# Mutations in a minibinder against a Hymenobacter DUF6985 protein

The starting design was a helical, 93-residue minibinder against a DUF6985 domain-containing protein from Hymenobacter. All structures and binding effects were computed, not measured.

Target sequence, possibly a single domain: MLTHPFWGIVEESWAGMAPQQKFVLPGFEQPIEVFLGEELFEEDEEDEEYDLSPAQLDEYAATFQAFVADAPRLLPELQQQTFARYQDLYASFYEDSAQSGAPALYLRTPEEHFAYLQDVAYLRITDEQTLRLSIRYGLDPEHGLEIRFEANQLAEMGGIAET

Starting binder: SLMKYMDFFGFEEEEEFKEFVKEFKKFLFRFIMTNIKGQPKLQLNFNELVELFFEAIKEGNEEKIKELIFELGGDEEDFEEFLKQLNKFLAQY

A model of the two together, with the target as the first chain:
């Protein structure tokens, strides 16, 4: 258990180091859970993990604060690019009630689509100014939706744990 | 080490099995995050959890898999969905 001026109390969770409190991300209605540091998917990373230095905690706080400060630019870009991905991968399925098994769904704008991004699973912050925003995405519940940002630039989109 | 499961899963090359383990970890993590709505009450780290799943799979012990899903905060529907997705995942290999 660690204490940090910005993060507050930080402790080990099953999925990594996490502040006890949740944080507000502009554009999202609910405070979100934050994880700090890499998820350890490599087979040989069992021994030494989740040992974050004060300098790493400072750097992650700066990354988060810079991200929030740039939200007026980043949020429209996120909305536009996730909507374009929806149109490419999912729209034909959902607009056809015979395929979807539900009434046809016509999302006309990035803002209408953004409602489906509101169920955030977590935000993960790692080195090199990297954030992963991971969403329980109702339009693809098996894979979810994950957006990786690097230095406040959208770098990749995919399913959760795929970016 | 999870390398002890290499022969059971039918891998002959360590690098192939390491990649399988990495992909299984991603699959399991994604499943928990997208399907399980309850909060996990885990006393185990993620790698220990992965080993418990590998052991249960090796033994064909579906009841143990169900217990693990329940300890993660899942319910019966989550267990049934896990088995469906697990079979789909394993079919790739």
């Amino acid at each position: 258990m660690l204490t940090h001026p910005f993060w507050g109390i930080v402790e080990e969770s099953w999925a990594g180091m996490a502040p006890q409190q949740k944080f507000v991300l502009p554009g999202f209605e609910q405070p979100i859970e934050v994880f700090l540091g890499e998820e350890l998917f490599e087979e040989d990373e069992e021994d030494e993990e989740y040992d974050l230095s004060p300098a790493q905690l400072d750097e992650y706080a700066a990354t988060f604060q810079a991200f929030v400060a740039d939200a007026p630019r980043l949020l429209p870009e996120l909305q536009q690019q996730t909507f374009a991905r929806y149109q490419d991968l999912y729209a034909s399925f959902y607009e056809d009630s015979a395929q979807s098994g539900a009434p046809a769904l016509y999302l006309r704008t990035p803002e209408e689509h953004f409602a489906y991004l509101q169920d955030v699973a977590y935000l993960r912050i790692t080195d090199e100014q990297t954030l992963r925003l991971s969403i329980r995405y109702g339009l693809d519940p098996e894979h979810g939706l994950e957006i990786r940002f690097e230095a406040n630039q959208l770098a990749e989109m995919g399913g959760i744990a795929e970016t | 080490s999870l390398m002890k499961y290499m022969d059971f899963f039918g891998f002959e090359e360590e690098e192939e099995f390491k990649e399988f383990v990495k992909e299984f970890k991603k699959f399991l993590f994604r499943f928990i995050m997208t399907n399980i709505k309850g909060q996990p009450k885990l006393q185990l780290n993620f790698n220990e959890l992965v080993e418990l799943f590998f052991e249960a799979i090796k033994e064909g012990n579906e009841e143990k898999i169900k217990e693990l899903i329940f300890e993660l905060g899942g319910d019966e529907e989550d267990f049934e969905e896990f088995l469906k997705q697990l079979n789909k995942f394993l079919a790739q290999y």

The binder lay with helix 2 across target W14, F35, F41, Y122 and I160. Its N-terminus and helix 3 reached the target's acidic stretch around E43 and E46, while helix 5 met target E142. Each mutant was built on and compared with the template, the best design up to that point.

## M to E at position 3, K to E at position 26

The binder bearing E3 and E26 was predicted to engage the target less tightly than the template. In helix 1, E3 lost the contact M3 had made with target E43. In helix 2, E26 still rested against target F41 and A161. Added negative charge may have suited this acidic surface poorly.

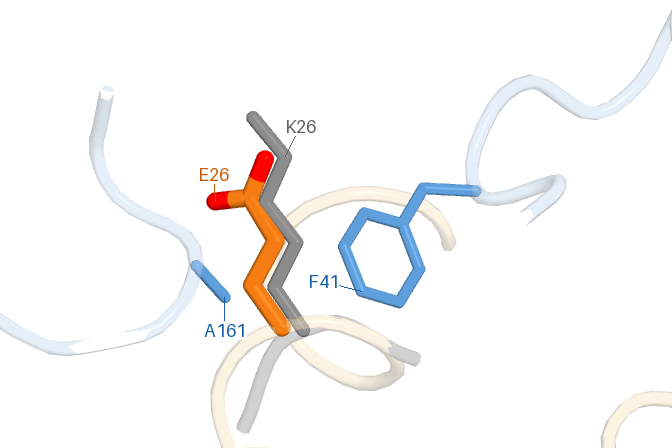
K to E at position 26 beside target F41 and A161, with the old side chain gray, the new one orange and target residues blue. Only one of the repeated predictions is pictured each time, with dashes for its possible hydrogen bonds; the discussion ignores those that don't recur across predictions.

## M to F at position 33, Q to E at position 39

Predicted affinity improved after these mutations, and both entered the template. In helix 2, F33 kept the methionine's contacts with target W14, F35 and Y122 and its backbone hydrogen bond to target R136, and also reached A15 and A121. The ring probably filled this aromatic pocket better. Loop position 39 made no lasting contact either way, though its contribution was not isolated.

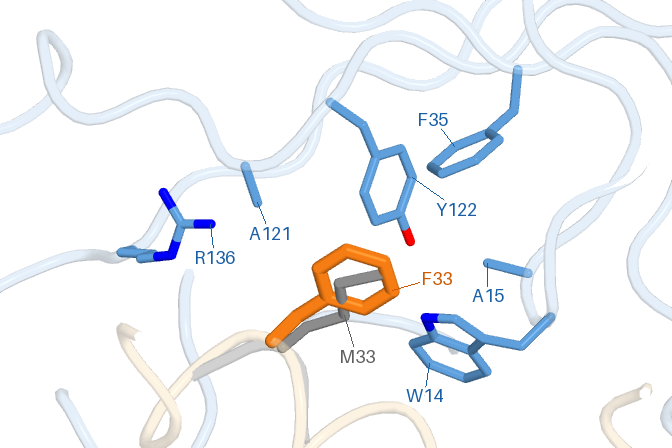
M to F at position 33 among target W14, A15, F35, A121, Y122 and R136.

## L to M at position 2, T to E at position 34

Against the target, this mutant was predicted to perform worse than the template. M2 in helix 1 contacted target E46, whereas L2 had only grazed E43. In helix 2, E34 replaced a light touch with packing against target R136, P141 and I160 and a hydrogen bond to the G144 backbone. These gains did not explain the decline, although partly burying a carboxylate may have been costly.

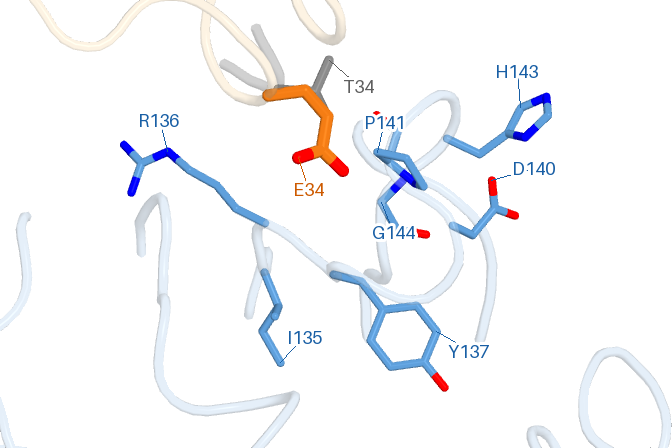
T to E at position 34 near target R136, P141, H143 and G144.

## K to L at position 25, P to H at position 40

The binder bearing L25 and H40 was predicted to engage the target far less tightly. L25 in helix 2 still touched target F41 but lost the lysine's hydrogen bond to the target L40 backbone, and binder K22 lost its salt bridge to target E42. H40 stayed against target W14, though removing proline may have loosened its loop. The template was retained.

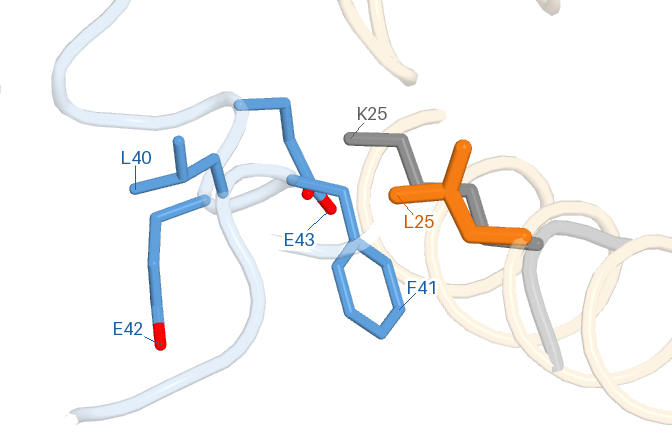
K to L at position 25 beside target L40, F41, E42 and E43.

## K to M at position 25, F to M at position 33

Modelled affinity fell below the template's after these mutations. M25 lay against target F41 and E42 without the hydrogen bond to L40, and M33 no longer reached target A15 or A121. The binder's K22 salt bridge also disappeared. The result fitted a preference for F33, but either mutation could have contributed.

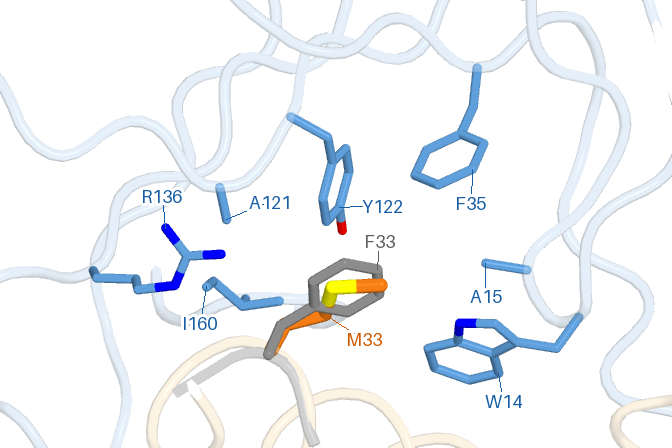
F to M at position 33 among target W14, A15, F35, A121 and Y122.

## T to I at position 34, L to N at position 42

This mutant was predicted to perform better than the template and replaced it. I34 settled against target P141, H143 and I160, which threonine had only brushed, suggesting that this patch suited a nonpolar side chain. Loop position 42 made no stable contact before or after, but neighboring binder Q43 gained a hydrogen bond to the target E12 backbone, so an indirect effect remained possible.

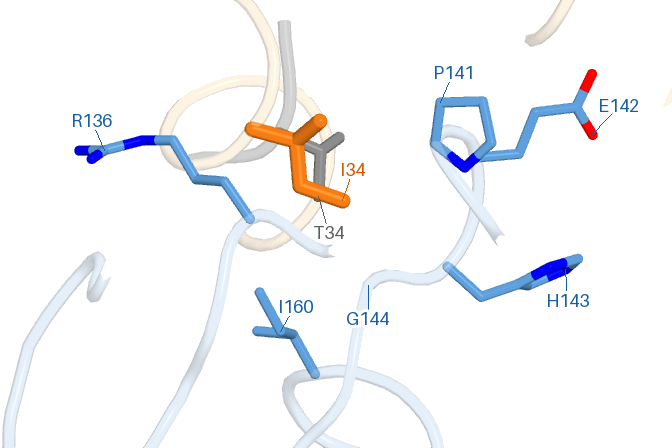
T to I at position 34 beside target P141, H143 and I160.

## K to D at position 4, K to E at position 88

The binder bearing D4 and E88 was predicted to engage the target about as tightly as the template, which was kept. Position 4 in helix 1 remained out of steady contact. In helix 5, E88 turned a salt bridge with target E142 into a pairing of like charges. Binder K84 bridged to E142 instead, perhaps compensating.

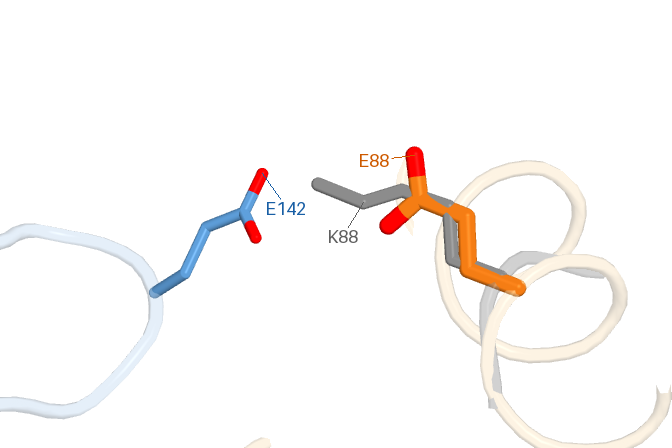
K to E at position 88 beside target E142.

## K to V at position 26, F to V at position 33

Computed affinity was sharply reduced after these mutations, leaving the template in place. V26 kept target A161 but lost F41, while V33 touched target I160 but lost A15, F35 and A121. The binder's K22 salt bridge also broke. Valine was probably too short at these sites, and its branching tends to disfavor helices.

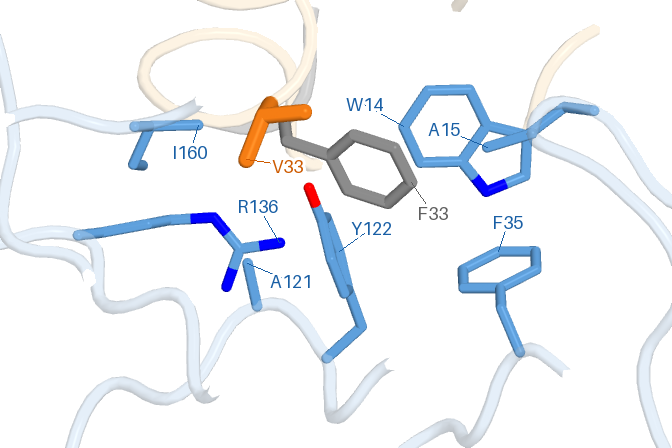
F to V at position 33 among target W14, A15, F35, A121 and Y122.

## F to M at position 33, I to T at position 34

With these starting residues restored, the mutant was predicted to perform far worse than the template. M33 lost target A15 and F35, and T34 only skimmed the patch around target P141, H143 and I160. Because binder E39 and N42 remained, this supported the importance of F33 and I34 as a pair.

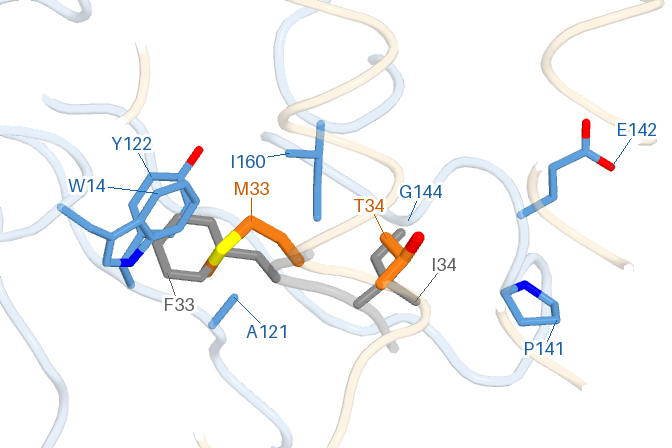
F to M at position 33 and I to T at position 34 near target W14, Y122, P141 and I160.

## K to Q at position 26, R to S at position 30

The binder bearing Q26 and S30 was predicted to engage the target less tightly than the template. Q26 kept the lysine's packing and added a hydrogen bond to the target A161 backbone. In helix 2, S30 still touched target I160 but lost the arginine's hydrogen bond to that backbone, its contact with H143 and its salt bridge to E162. Those losses were the likelier cause.

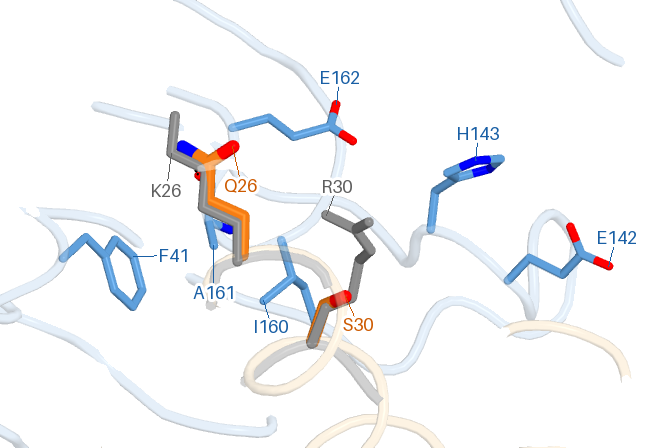
K to Q at position 26 and R to S at position 30 near target F41, H143, I160, A161 and E162.

## F to V at position 46, Q to R at position 85

Predicted affinity dropped relative to the template after these mutations. In helix 3, F46 had packed against target W14 and F41, whereas V46 made only a backbone hydrogen bond to W14. R85 in helix 5 touched target E142 as glutamine had, without forming a salt bridge. The missing ring probably left the target's aromatic residues less well covered.

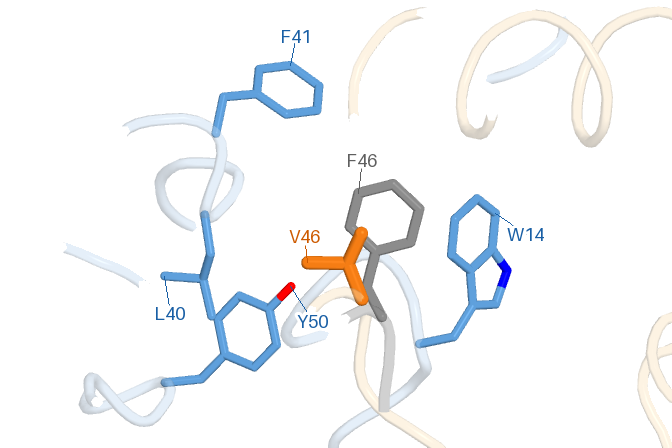
F to V at position 46 near target W14 and F41.

## K to N at position 25, Q to E at position 43

This mutant was predicted to perform on par with the template and was not carried forward. N25 stayed against target F41 and hydrogen-bonded to its backbone, while the binder's new E43 lost the loop's bond to target E12. Neither that bond nor a charge at position 25 appeared essential. Unlike leucine or methionine, asparagine could still donate a side-chain hydrogen bond.

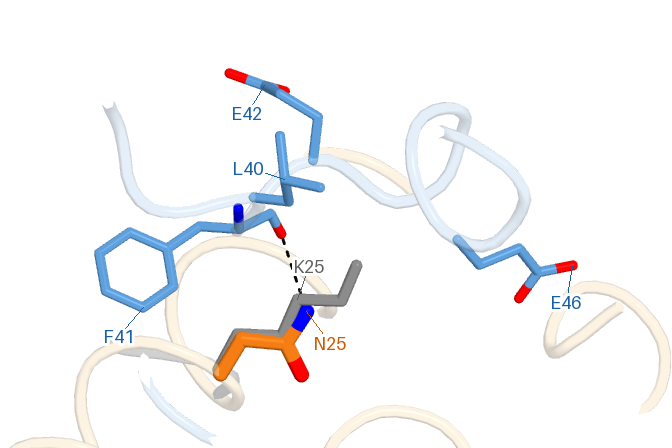
K to N at position 25 beside target L40, F41, E42 and E46.

## S to P at position 1, Q to E at position 85

The binder bearing P1 and E85 was predicted to engage the target less tightly than the template. P1 lost the N-terminal serine's hydrogen bond to target E46. E85 replaced packing against target E142 with a close approach of like charges. Either change could have weakened the edge of the interface.

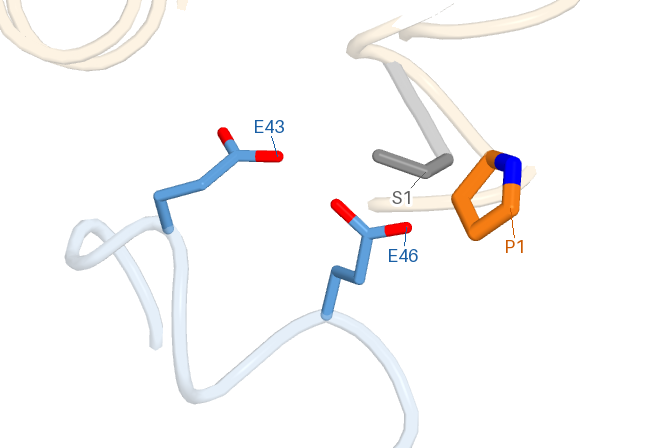
S to P at position 1 near target E43 and E46.

## S to Q at position 1, R to P at position 30

Modelled affinity fell far below the template's after these mutations. Q1 still hydrogen-bonded to target E46, through its backbone. P30 touched target I160 and A161 but gave up the arginine's hydrogen bond, its H143 contact and its E162 salt bridge. Proline, which lacks a backbone amide hydrogen, may also have distorted helix 2.

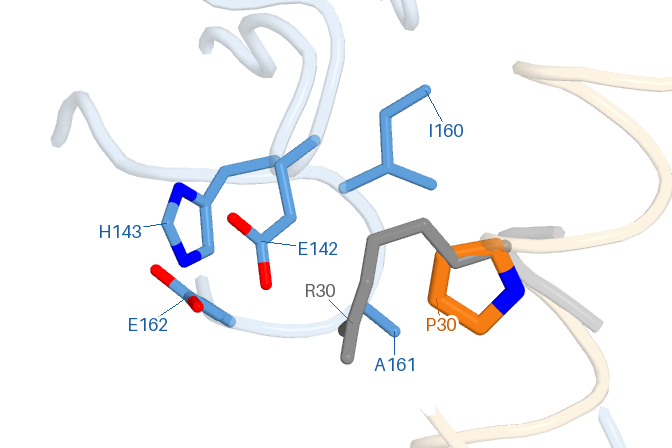
R to P at position 30 near target H143, I160, A161 and E162.

## F to P at position 29, N to H at position 47

Against the target, this mutant was predicted to perform worse than the template. F29 in helix 2 had spanned target W14, A15, E39, F41 and Y122, but P29 reached only W14. In helix 3, H47 traded packing and a hydrogen bond with target E46 for contact with F41. Lost aromatic packing and helix strain were plausible causes.

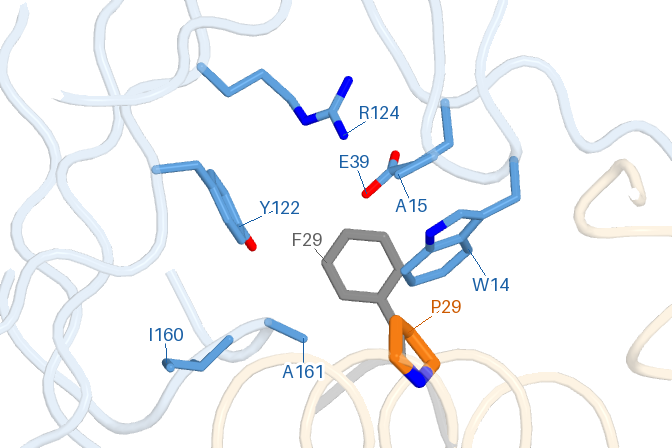
F to P at position 29 near target W14, A15, E39 and Y122.

## F to Q at position 29, F to E at position 33

The binder bearing Q29 and E33 was predicted to engage the target far less tightly than the template. Q29 hydrogen-bonded to target Y122 but lost A15 and E39. E33 lost target A15, F35 and A121 and placed a charge against W14 and Y122. Polar side chains evidently substituted poorly for the paired rings in this largely nonpolar pocket.

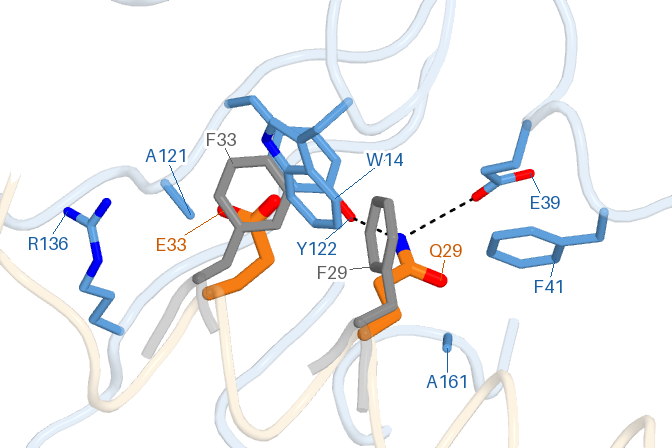
F to Q at position 29 and F to E at position 33 near target W14, F41, A121 and Y122.

## The final design and the target's preferences

The best design carried M to F at position 33, T to I at position 34, Q to E at position 39 and L to N at position 42. It was predicted to bind better than the starting design, with a confidently modelled interface.

Final binder: SLMKYMDFFGFEEEEEFKEFVKEFKKFLFRFIFINIKGEPKNQLNFNELVELFFEAIKEGNEEKIKELIFELGGDEEDFEEFLKQLNKFLAQY

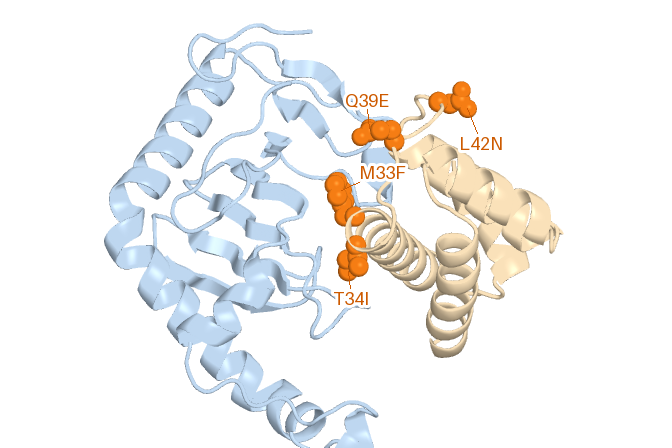
The final complex, with the target pale blue, the binder pale orange and side chains that differ from the start as orange spheres.

Because mutations came in pairs, preferences at single positions remained inferences. The predictions favored aromatic rings at binder positions 29, 33 and 46 against the surface formed by target W14, F35, F41 and Y122. They also favored nonpolar I34 against target P141, H143 and I160, and long, basic R30 reaching target I160 and E162. At the rim, they leaned toward a hydrogen-bond donor at binder position 25 and a salt bridge from binder K22 to target E42, while charge reversal at positions 4 and 88 was tolerated.

The predictions disfavored smaller or polar replacements for the rings, proline within helix 2, and glutamate at binder positions 3, 26, 34 and 85, at least in the pairs tried.